Target, the energy transducer TonB from Gemmatimonas sp. (possibly one domain of it): MPDERPQMLNDDLPFRYPVAMYQRKVQGNVILRLFVDADGRVVPDSIRIAEPSGHAALDSAALAGASQLRFRPARLRGTPMAVVLRYPVHFRHPQGAPLPADSL

Starting binder, a nanobody of 112 residues: EVQLVESGGGLVQAGGSLRLSCVASGIISSDDALAWYRQPPGNERDWVATILEKGTLYADSVKGRFTVSRDNAKNTLYLQMNSLEPEDTATYYCWDYDLQIWGQGTLVTVSS

Modelled complex:
């Protein structure tokens, strides 16, 4: 089991809020399952939705951006190690009602 | 509770072959990412090979010599090791990335 968690490195998140969903202020969370290798790269064929948002457009937007994520890899005793990671993608509108926190 | 149990280790001469098995005691998803790691005597655990739902990955030191495979009907992960070298001597562990569990290990000794 790794003892250091992976850390996302992207300056800008690679998830585009779908225009129609943004205009309607539709919000949601998509939980992705990613295999992040020891170089901190997401293996594209490993990307899955672990928990859908309830909106196909938001789910598709999360899938489309996931391979562009870059991580400082997880480590075990200082050595980089691949991991399966559950990664939340939050689609939040500035004028939308608050969603439940990701405290679950 | 799922447990992983490795077998197939032993003493083999350099240039030889060996097939390791890792059997899960419970049901694991065919989508689980699975790997072989090895720990040489007195060293840290090193990654050897990974099998994903789609595709396999290998450490450079074993490419072309080792093949990872799985039989989902038997809940078993395999490592076929060919052209073994003394530096392949290690305890070999299987790892399930999704469940985050290790097997107990099986010792492989390659004599020169």
């Amino acid at each position: 089991m790794p003892d250091e968690r992976p850390q996302m490195l992207n300056d800008d998140l690679p998830f585009r809020y779908p225009v129609a969903m943004y205009q309607r202020k539709v919000q949601g969370n998509v939980i992705l399952r990613l295999f992040v290798d020891a170089d901190g790269r997401v293996v594209p064929d490993s990307i899955r939705i672990a928990e859908p948002s309830g909106h196909a457009a938001l789910d598709s937007a999360a899938l489309a951006g996931a391979s562009q994520l870059r991580f400082r890899p997880a480590r075990l005793r200082g050595t980089p190690m691949a991991v399966v990671l559950r990664y939340p993608v939050h689609f939040r509108h500035p004028q939308g009602a608050p969603l439940p926190a990701d405290s679950l | 509770e799922v447990q992983l149990v490795e077998s197939g280790g032993g003493l083999v001469q350099a240039g030889g072959s060996l097939r390791l098995s890792c059997v899960a005691s419970g049901i694991i998803s065919s989508d689980d990412a699975l790997a072989w790691y090895r720990q040489p005597p007195g060293n840290e655990r090193d990654w050897v090979a990974t099998i994903l739902e789609k595709g396999t990955l290998y450490a450079d030191s074993v490419k072309g010599r080792f093949t990872v495979s799985r039989d989902n009907a038997k809940n078993t992960l395999y490592l076929q090791m060919n052209s073994l070298e003394p530096e392949d001597t290690a305890t070999y562990y299987c790892w399930d990335y999704d469940l985050q569990i290790w097997g107990q290990g099986t010792l492989v000794t390659v004599s020169s």

The site centres on target strand residues R33, F35, R48, V83 and V84, bordered by helical D45 and S46 and loop residues M1, V43, R77, M81 and A82. Numbering is sequential along each chain, without an antibody scheme. All structures and effects on binding here are computed, and none is measured.

The first mutant changes W to L at position 95 of the binder, in CDR3, where the tryptophan packs against target M1 and M81. It is predicted to bind more tightly and becomes the best design so far. Leucine only grazes the methionines, and binder K54 no longer sits near the like charge of target R48. Removing a bulky ring may let the binder settle more comfortably.

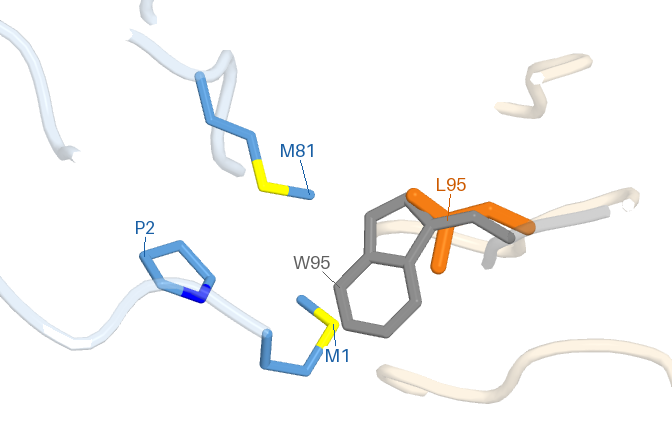
W to L at position 95 beside target M1, P2 and M81, with the old side chain gray, the new one orange and target residues blue. Throughout, dashed lines are the polar contacts of just the one model drawn; a bond that most other predictions lack is treated as absent in the text.

Next comes L to F at position 57, a CDR2 residue with no steady target contact. The predicted effect is strongly negative, and the binder cannot be placed with confidence. The contacts do not explain this. Leucine stays.

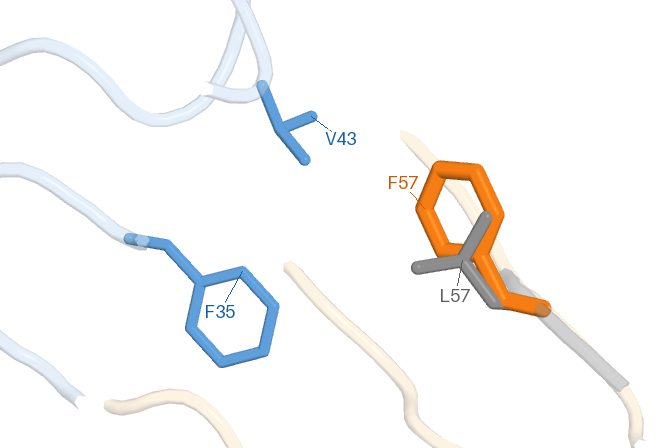
L to F at position 57, laid onto the earlier pose, near target F35 and V43.

In CDR1, binder D31 makes a backbone hydrogen bond to target R33. With D to L at position 31, computed binding goes down, so aspartate is kept. Leucine makes no lasting contact. A backbone bond needs no particular side chain, but the acid may help hold the loop near the target's arginines.

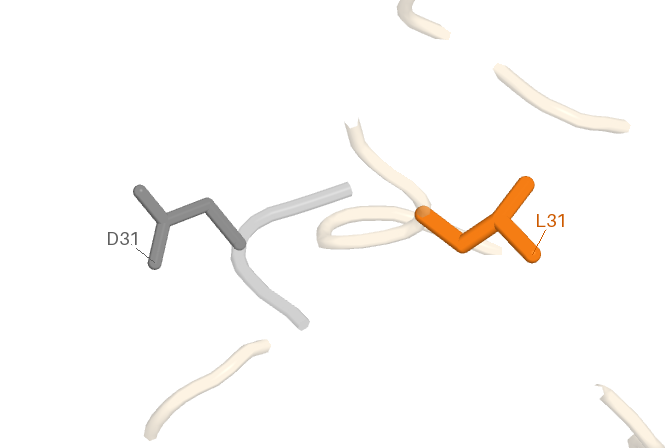
D to L at position 31, with the old binder laid onto the new pose and no target residue close enough to draw.

Two CDR2 mutations come together, E to A at position 53 and K to S at position 54. The glutamate forms a salt bridge with target R48, and the lysine rests on target D45. The modelled interface improves, and both are carried forward. Alanine hardly reaches R48, serine still touches D45, and binder D31 now pairs with R48. The arginine may be better served by this new partner, though the two mutations cannot be credited separately.

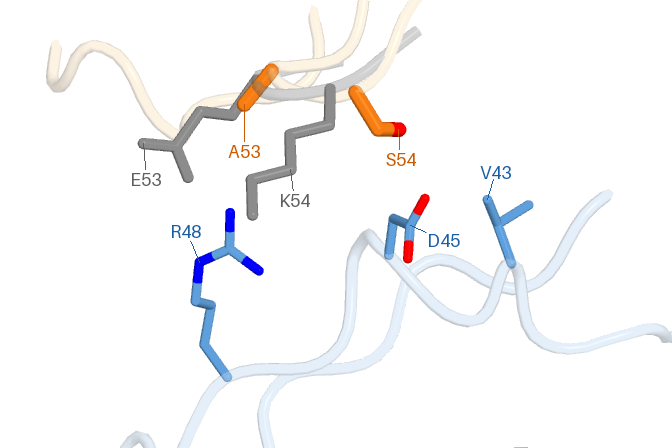
E to A at position 53 and K to S at position 54, with target V43, D45 and R48.

Binder D31 now lies against target R48 and pairs with it, while still bonding to target R33. After D to E at position 31, computed binding is about the same, and aspartate remains. Glutamate keeps the salt bridge and backbone bond but loses the packing, suggesting that charge matters more here than length.

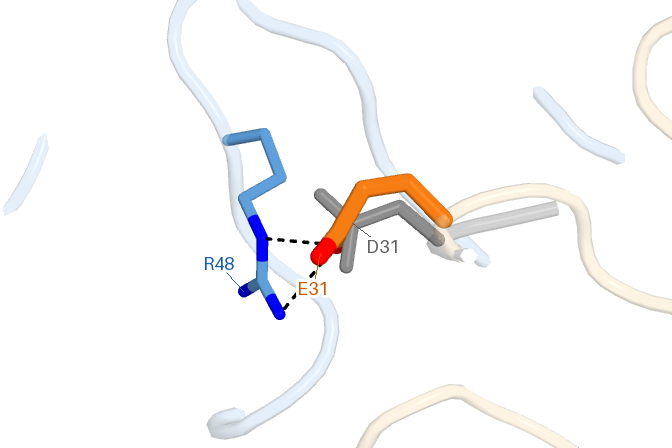
D to E at position 31, with target R48.

The next mutant combines D to E at position 31 with L to F at position 95, replacing the partner of target R33 and R48 and the leucine that brushes target M1 and M81. It is predicted to bind more weakly and is set aside. Glutamate keeps its polar contacts, phenylalanine packs on M81, and binder L52 leaves target V43. Since glutamate alone was neutral, the ring is the likelier cause.

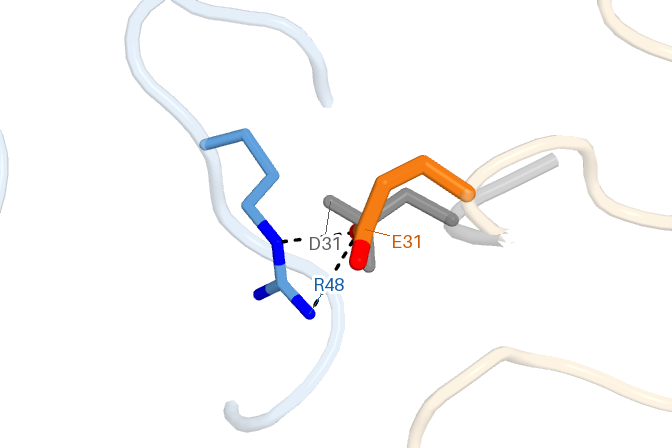
D to E at position 31 in the double mutant, with target R48.

Binder Q100, in CDR3, rests against target M1. With Q to F at position 100, the predicted effect is negative, and glutamine stays. Phenylalanine touches the same methionine, so the contacts give no clear reason. A large hydrophobic ring may be poorly buried beside the target's chain end.

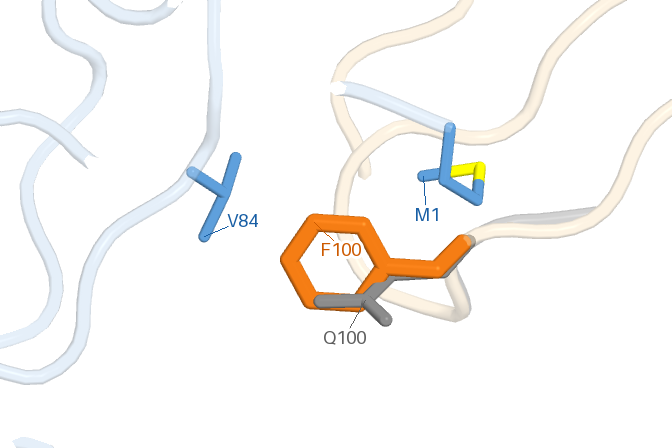
Q to F at position 100, with target M1 and V84.

L to F at position 95 is now made alone, again replacing a light touch on target M1 and M81. Computed binding goes down sharply, so leucine is retained. The ring packs on M81, yet both aromatics tried here fare worse than leucine, which suggests limited room. Why the loss is milder alongside binder E31 is unclear.

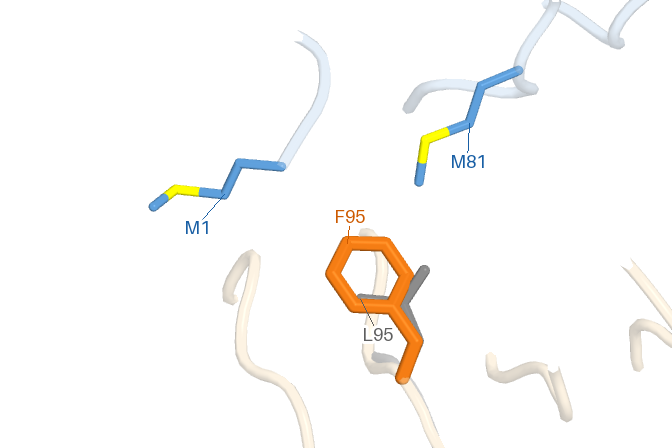
L to F at position 95, with target M1 and M81.

Another pair is A to L at position 33, in CDR1, and S to T at position 54. The alanine touches target F35 and the serine target D45. The modelled interface deteriorates, and neither is kept. Leucine stays on F35 and threonine adds a hydrogen bond to D45, but binder L52 loses target F35 and V43. Either larger side chain could be displacing CDR2.

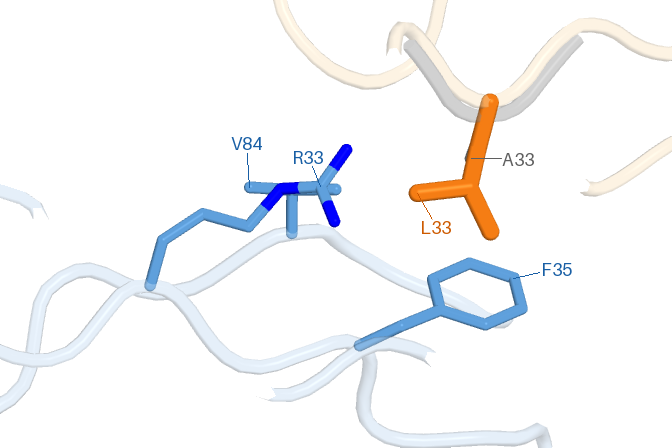
A to L at position 33 in the double mutant, with target R33, F35 and V84.

The same alanine on target F35 is then changed alone, A to I at position 33. This mutant is predicted to bind more tightly and becomes the best design so far. Isoleucine packs against both target R33 and F35. Binder L52 slips off target V43 but keeps F35. Branching close to the backbone may let isoleucine fill this space without crowding its neighbours.

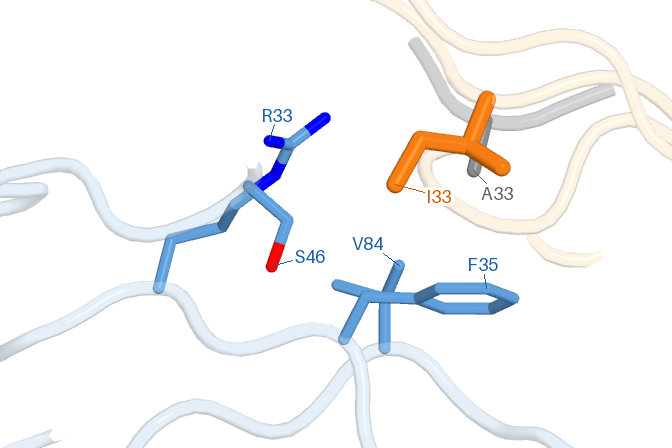
A to I at position 33, with target R33, F35, S46 and V84.

In CDR3, binder D98 forms a salt bridge with target R33 and lies against target V84. For D to K at position 98, the predicted effect is strongly negative, and aspartate stays. No reliable pose emerges, probably because an attraction to the arginine becomes a repulsion.

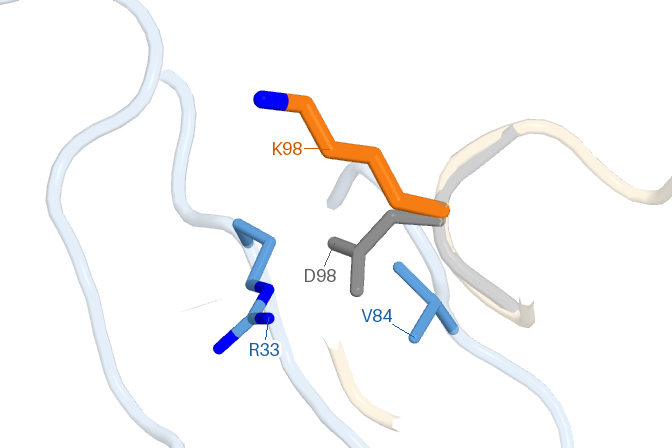
D to K at position 98, laid onto the earlier pose, with target R33 and V84.

Its neighbour, binder Y97, spans target F35, A82 and V84. With Y to K at position 97, computed binding falls steeply and the mutant is dropped. The binder's placement becomes uncertain. A flexible, charged chain is presumably a poor substitute for a flat ring on this hydrophobic patch.

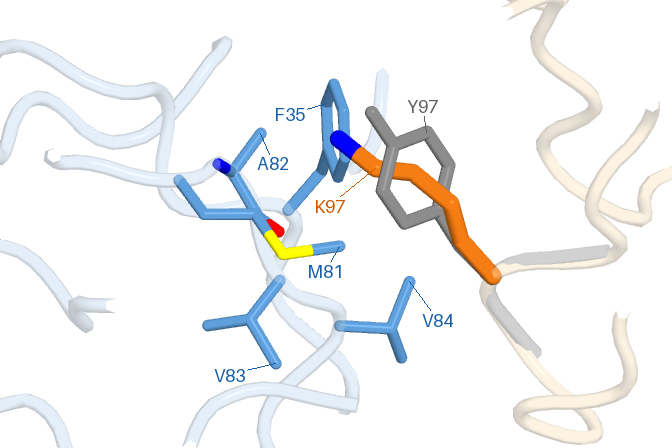
Y to K at position 97, laid onto the earlier pose, with target F35 and M81 to V84.

The tyrosine covering target F35, A82 and V84 is replaced again, by Y to I at position 97. This mutant is also predicted to bind far more weakly, and tyrosine remains. There is again no dependable pose. Hydrophobicity alone seems insufficient without the reach and flat face of the ring.

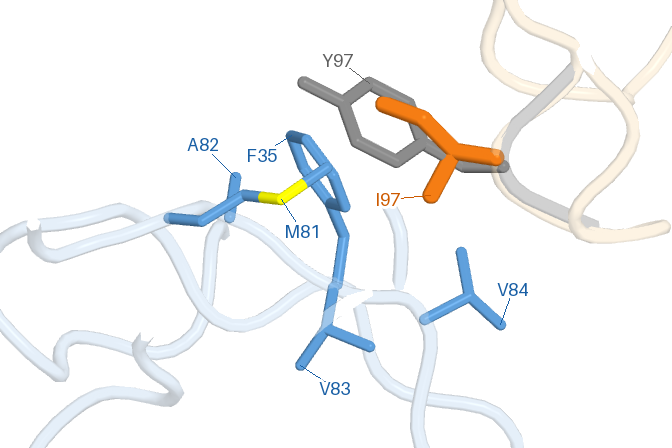
Y to I at position 97, laid onto the earlier pose, with target F35 and M81 to V84.

Binder T50, in CDR2, also touches target F35. After T to R at position 50, the modelled interface deteriorates greatly, so threonine is kept. Arginine still meets F35 and binder D31 gains packing on target R48, but binder L52 loses F35 and framework E44 loses its packing on target R77. The long, charged side chain probably disturbs a close fit.

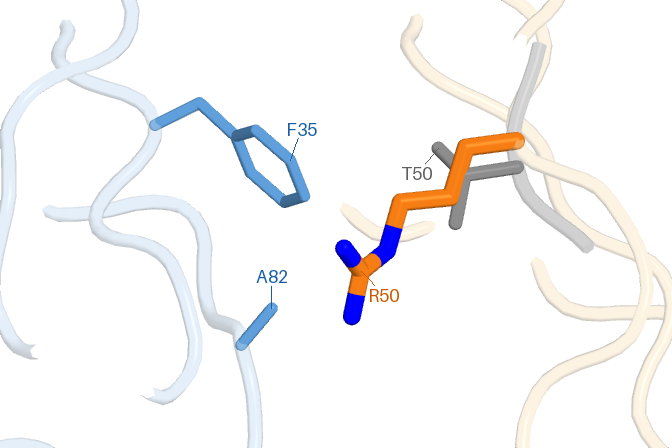
T to R at position 50, with target F35 and A82.

The following mutant has D to Y at position 31 and T to G at position 50. In the best design so far, the aspartate pairs with target R33 and R48, and the threonine sits on target F35. Computed binding drops a long way, and both mutations are discarded. No trustworthy complex forms. Lost charge pairing, lost packing or both could be responsible.

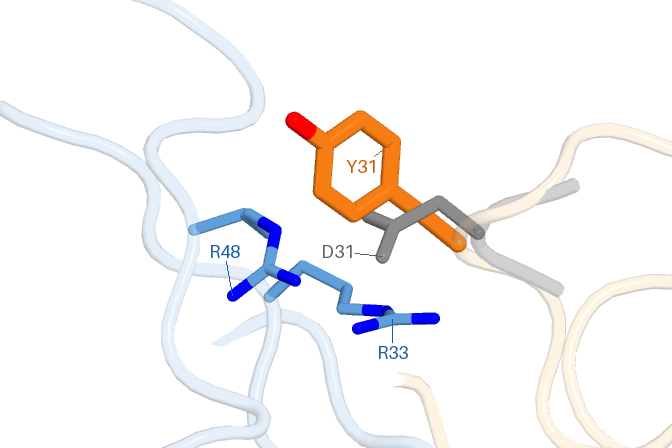
D to Y at position 31 in the double mutant, laid onto the earlier pose, with target R33 and R48.

Within CDR1, D to G at position 31 accompanies I to F at position 33. These replace the acid that bridges target R33 and R48 and the isoleucine lying on target R33 and F35. The predicted effect is strongly negative, and neither is adopted. The pose is unresolved. Glycine removes the charge and phenylalanine may be too large, but their shares are unknown.

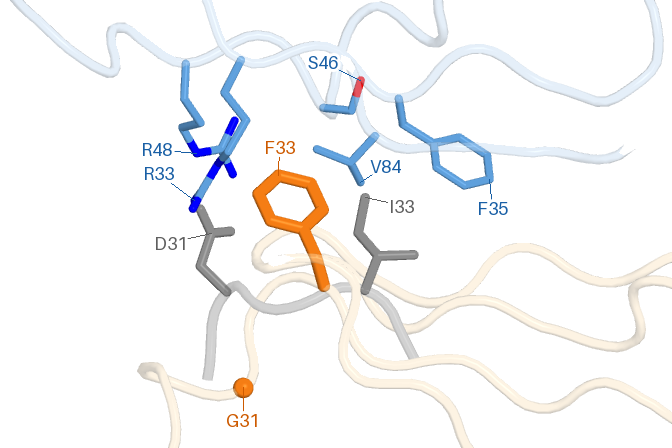
D to G at position 31 and I to F at position 33, with target R33, F35, S46, R48 and V84.

In CDR2, T to V at position 50 is paired with S to R at position 54, altering residues that touch target F35 and D45 respectively. The mutant is predicted to bind much more weakly and is not kept. It has no convincing pose. Valine removes a hydroxyl, while arginine adds bulk and positive charge near target R48, and either might be to blame.

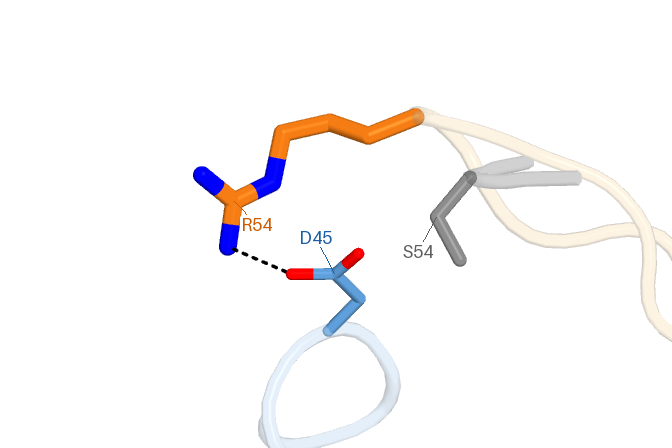
S to R at position 54 in the double mutant, with target D45.

D to Y at position 98 replaces the binder aspartate that pairs with target R33 and touches target V84. Computed binding goes down heavily, and aspartate stays. The binder again lacks a clear placement. With a neutral ring faring like lysine, the salt bridge itself appears important.

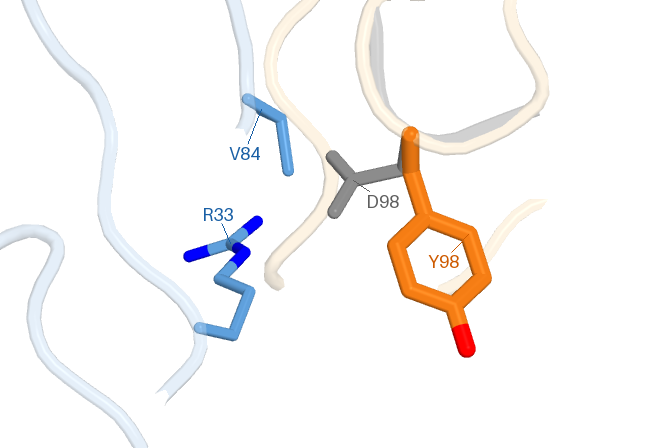
D to Y at position 98, laid onto the earlier pose, with target R33 and V84.

S to D at position 30 is combined with Y to F at position 97. The CDR1 serine has no steady contact, while the tyrosine covers target F35, A82 and V84. The predicted effect is negative, and both are left out. Aspartate makes no stable contact either, and phenylalanine covers the same patch. A ring seems enough to preserve the pose, but the contacts cannot tell whether the missing hydroxyl or the added charge causes the loss.

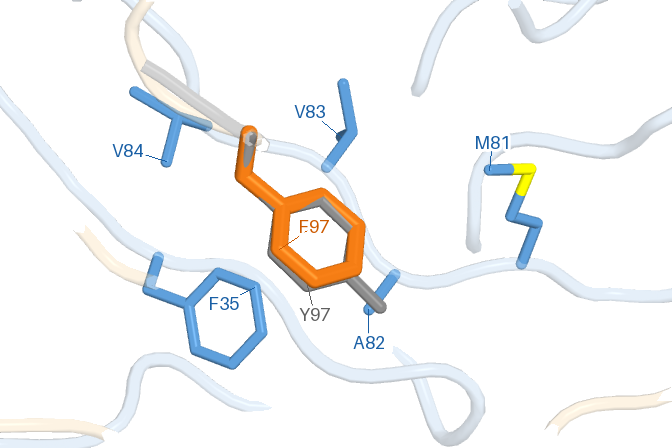
Y to F at position 97 in the double mutant, with target F35 and M81 to V84.

The best design overall carries A to I at position 33, E to A at position 53, K to S at position 54 and W to L at position 95. It is predicted to bind far more tightly than the start, with a confidently modelled interface.

Final binder: EVQLVESGGGLVQAGGSLRLSCVASGIISSDDILAWYRQPPGNERDWVATILASGTLYADSVKGRFTVSRDNAKNTLYLQMNSLEPEDTATYYCLDYDLQIWGQGTLVTVSS

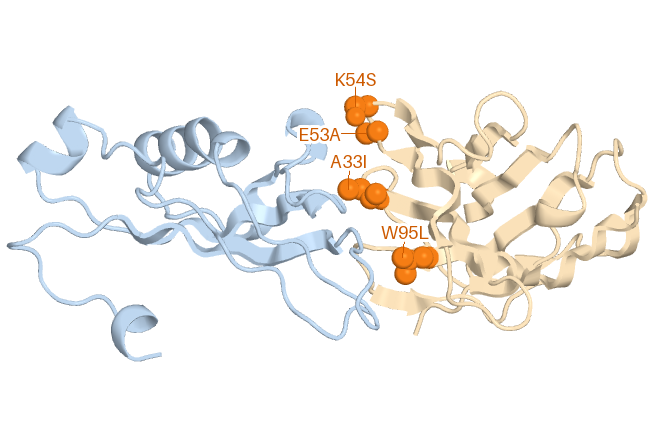
The final complex, with the target pale blue, the binder pale orange and side chains that differ from the start as orange spheres.

Against this target, the predictions favor a close fit around target F35, flanked by acids. Binder Y97 covers target F35, A82 and V84, and an aromatic ring there appears essential. Binder I33, T50 and L52 complete the packing on F35, with isoleucine preferred to alanine at 33. Binder D98 pairs with target R33, and binder D31 with both R33 and R48, although glutamate served equally at 31 when tried.

At the edges, the predictions favor modest side chains in the binder: A53 and S54, tested together, near target R48 and D45, and L95 and Q100 against target M1. Framework E44 pairs with target R77 and framework W102 packs on target M81, though neither was mutated. The changes to avoid are removing the acid at binder position 31 or 98, replacing the ring at 97, putting arginine at 50, and placing aromatics at 57, 95 or 100.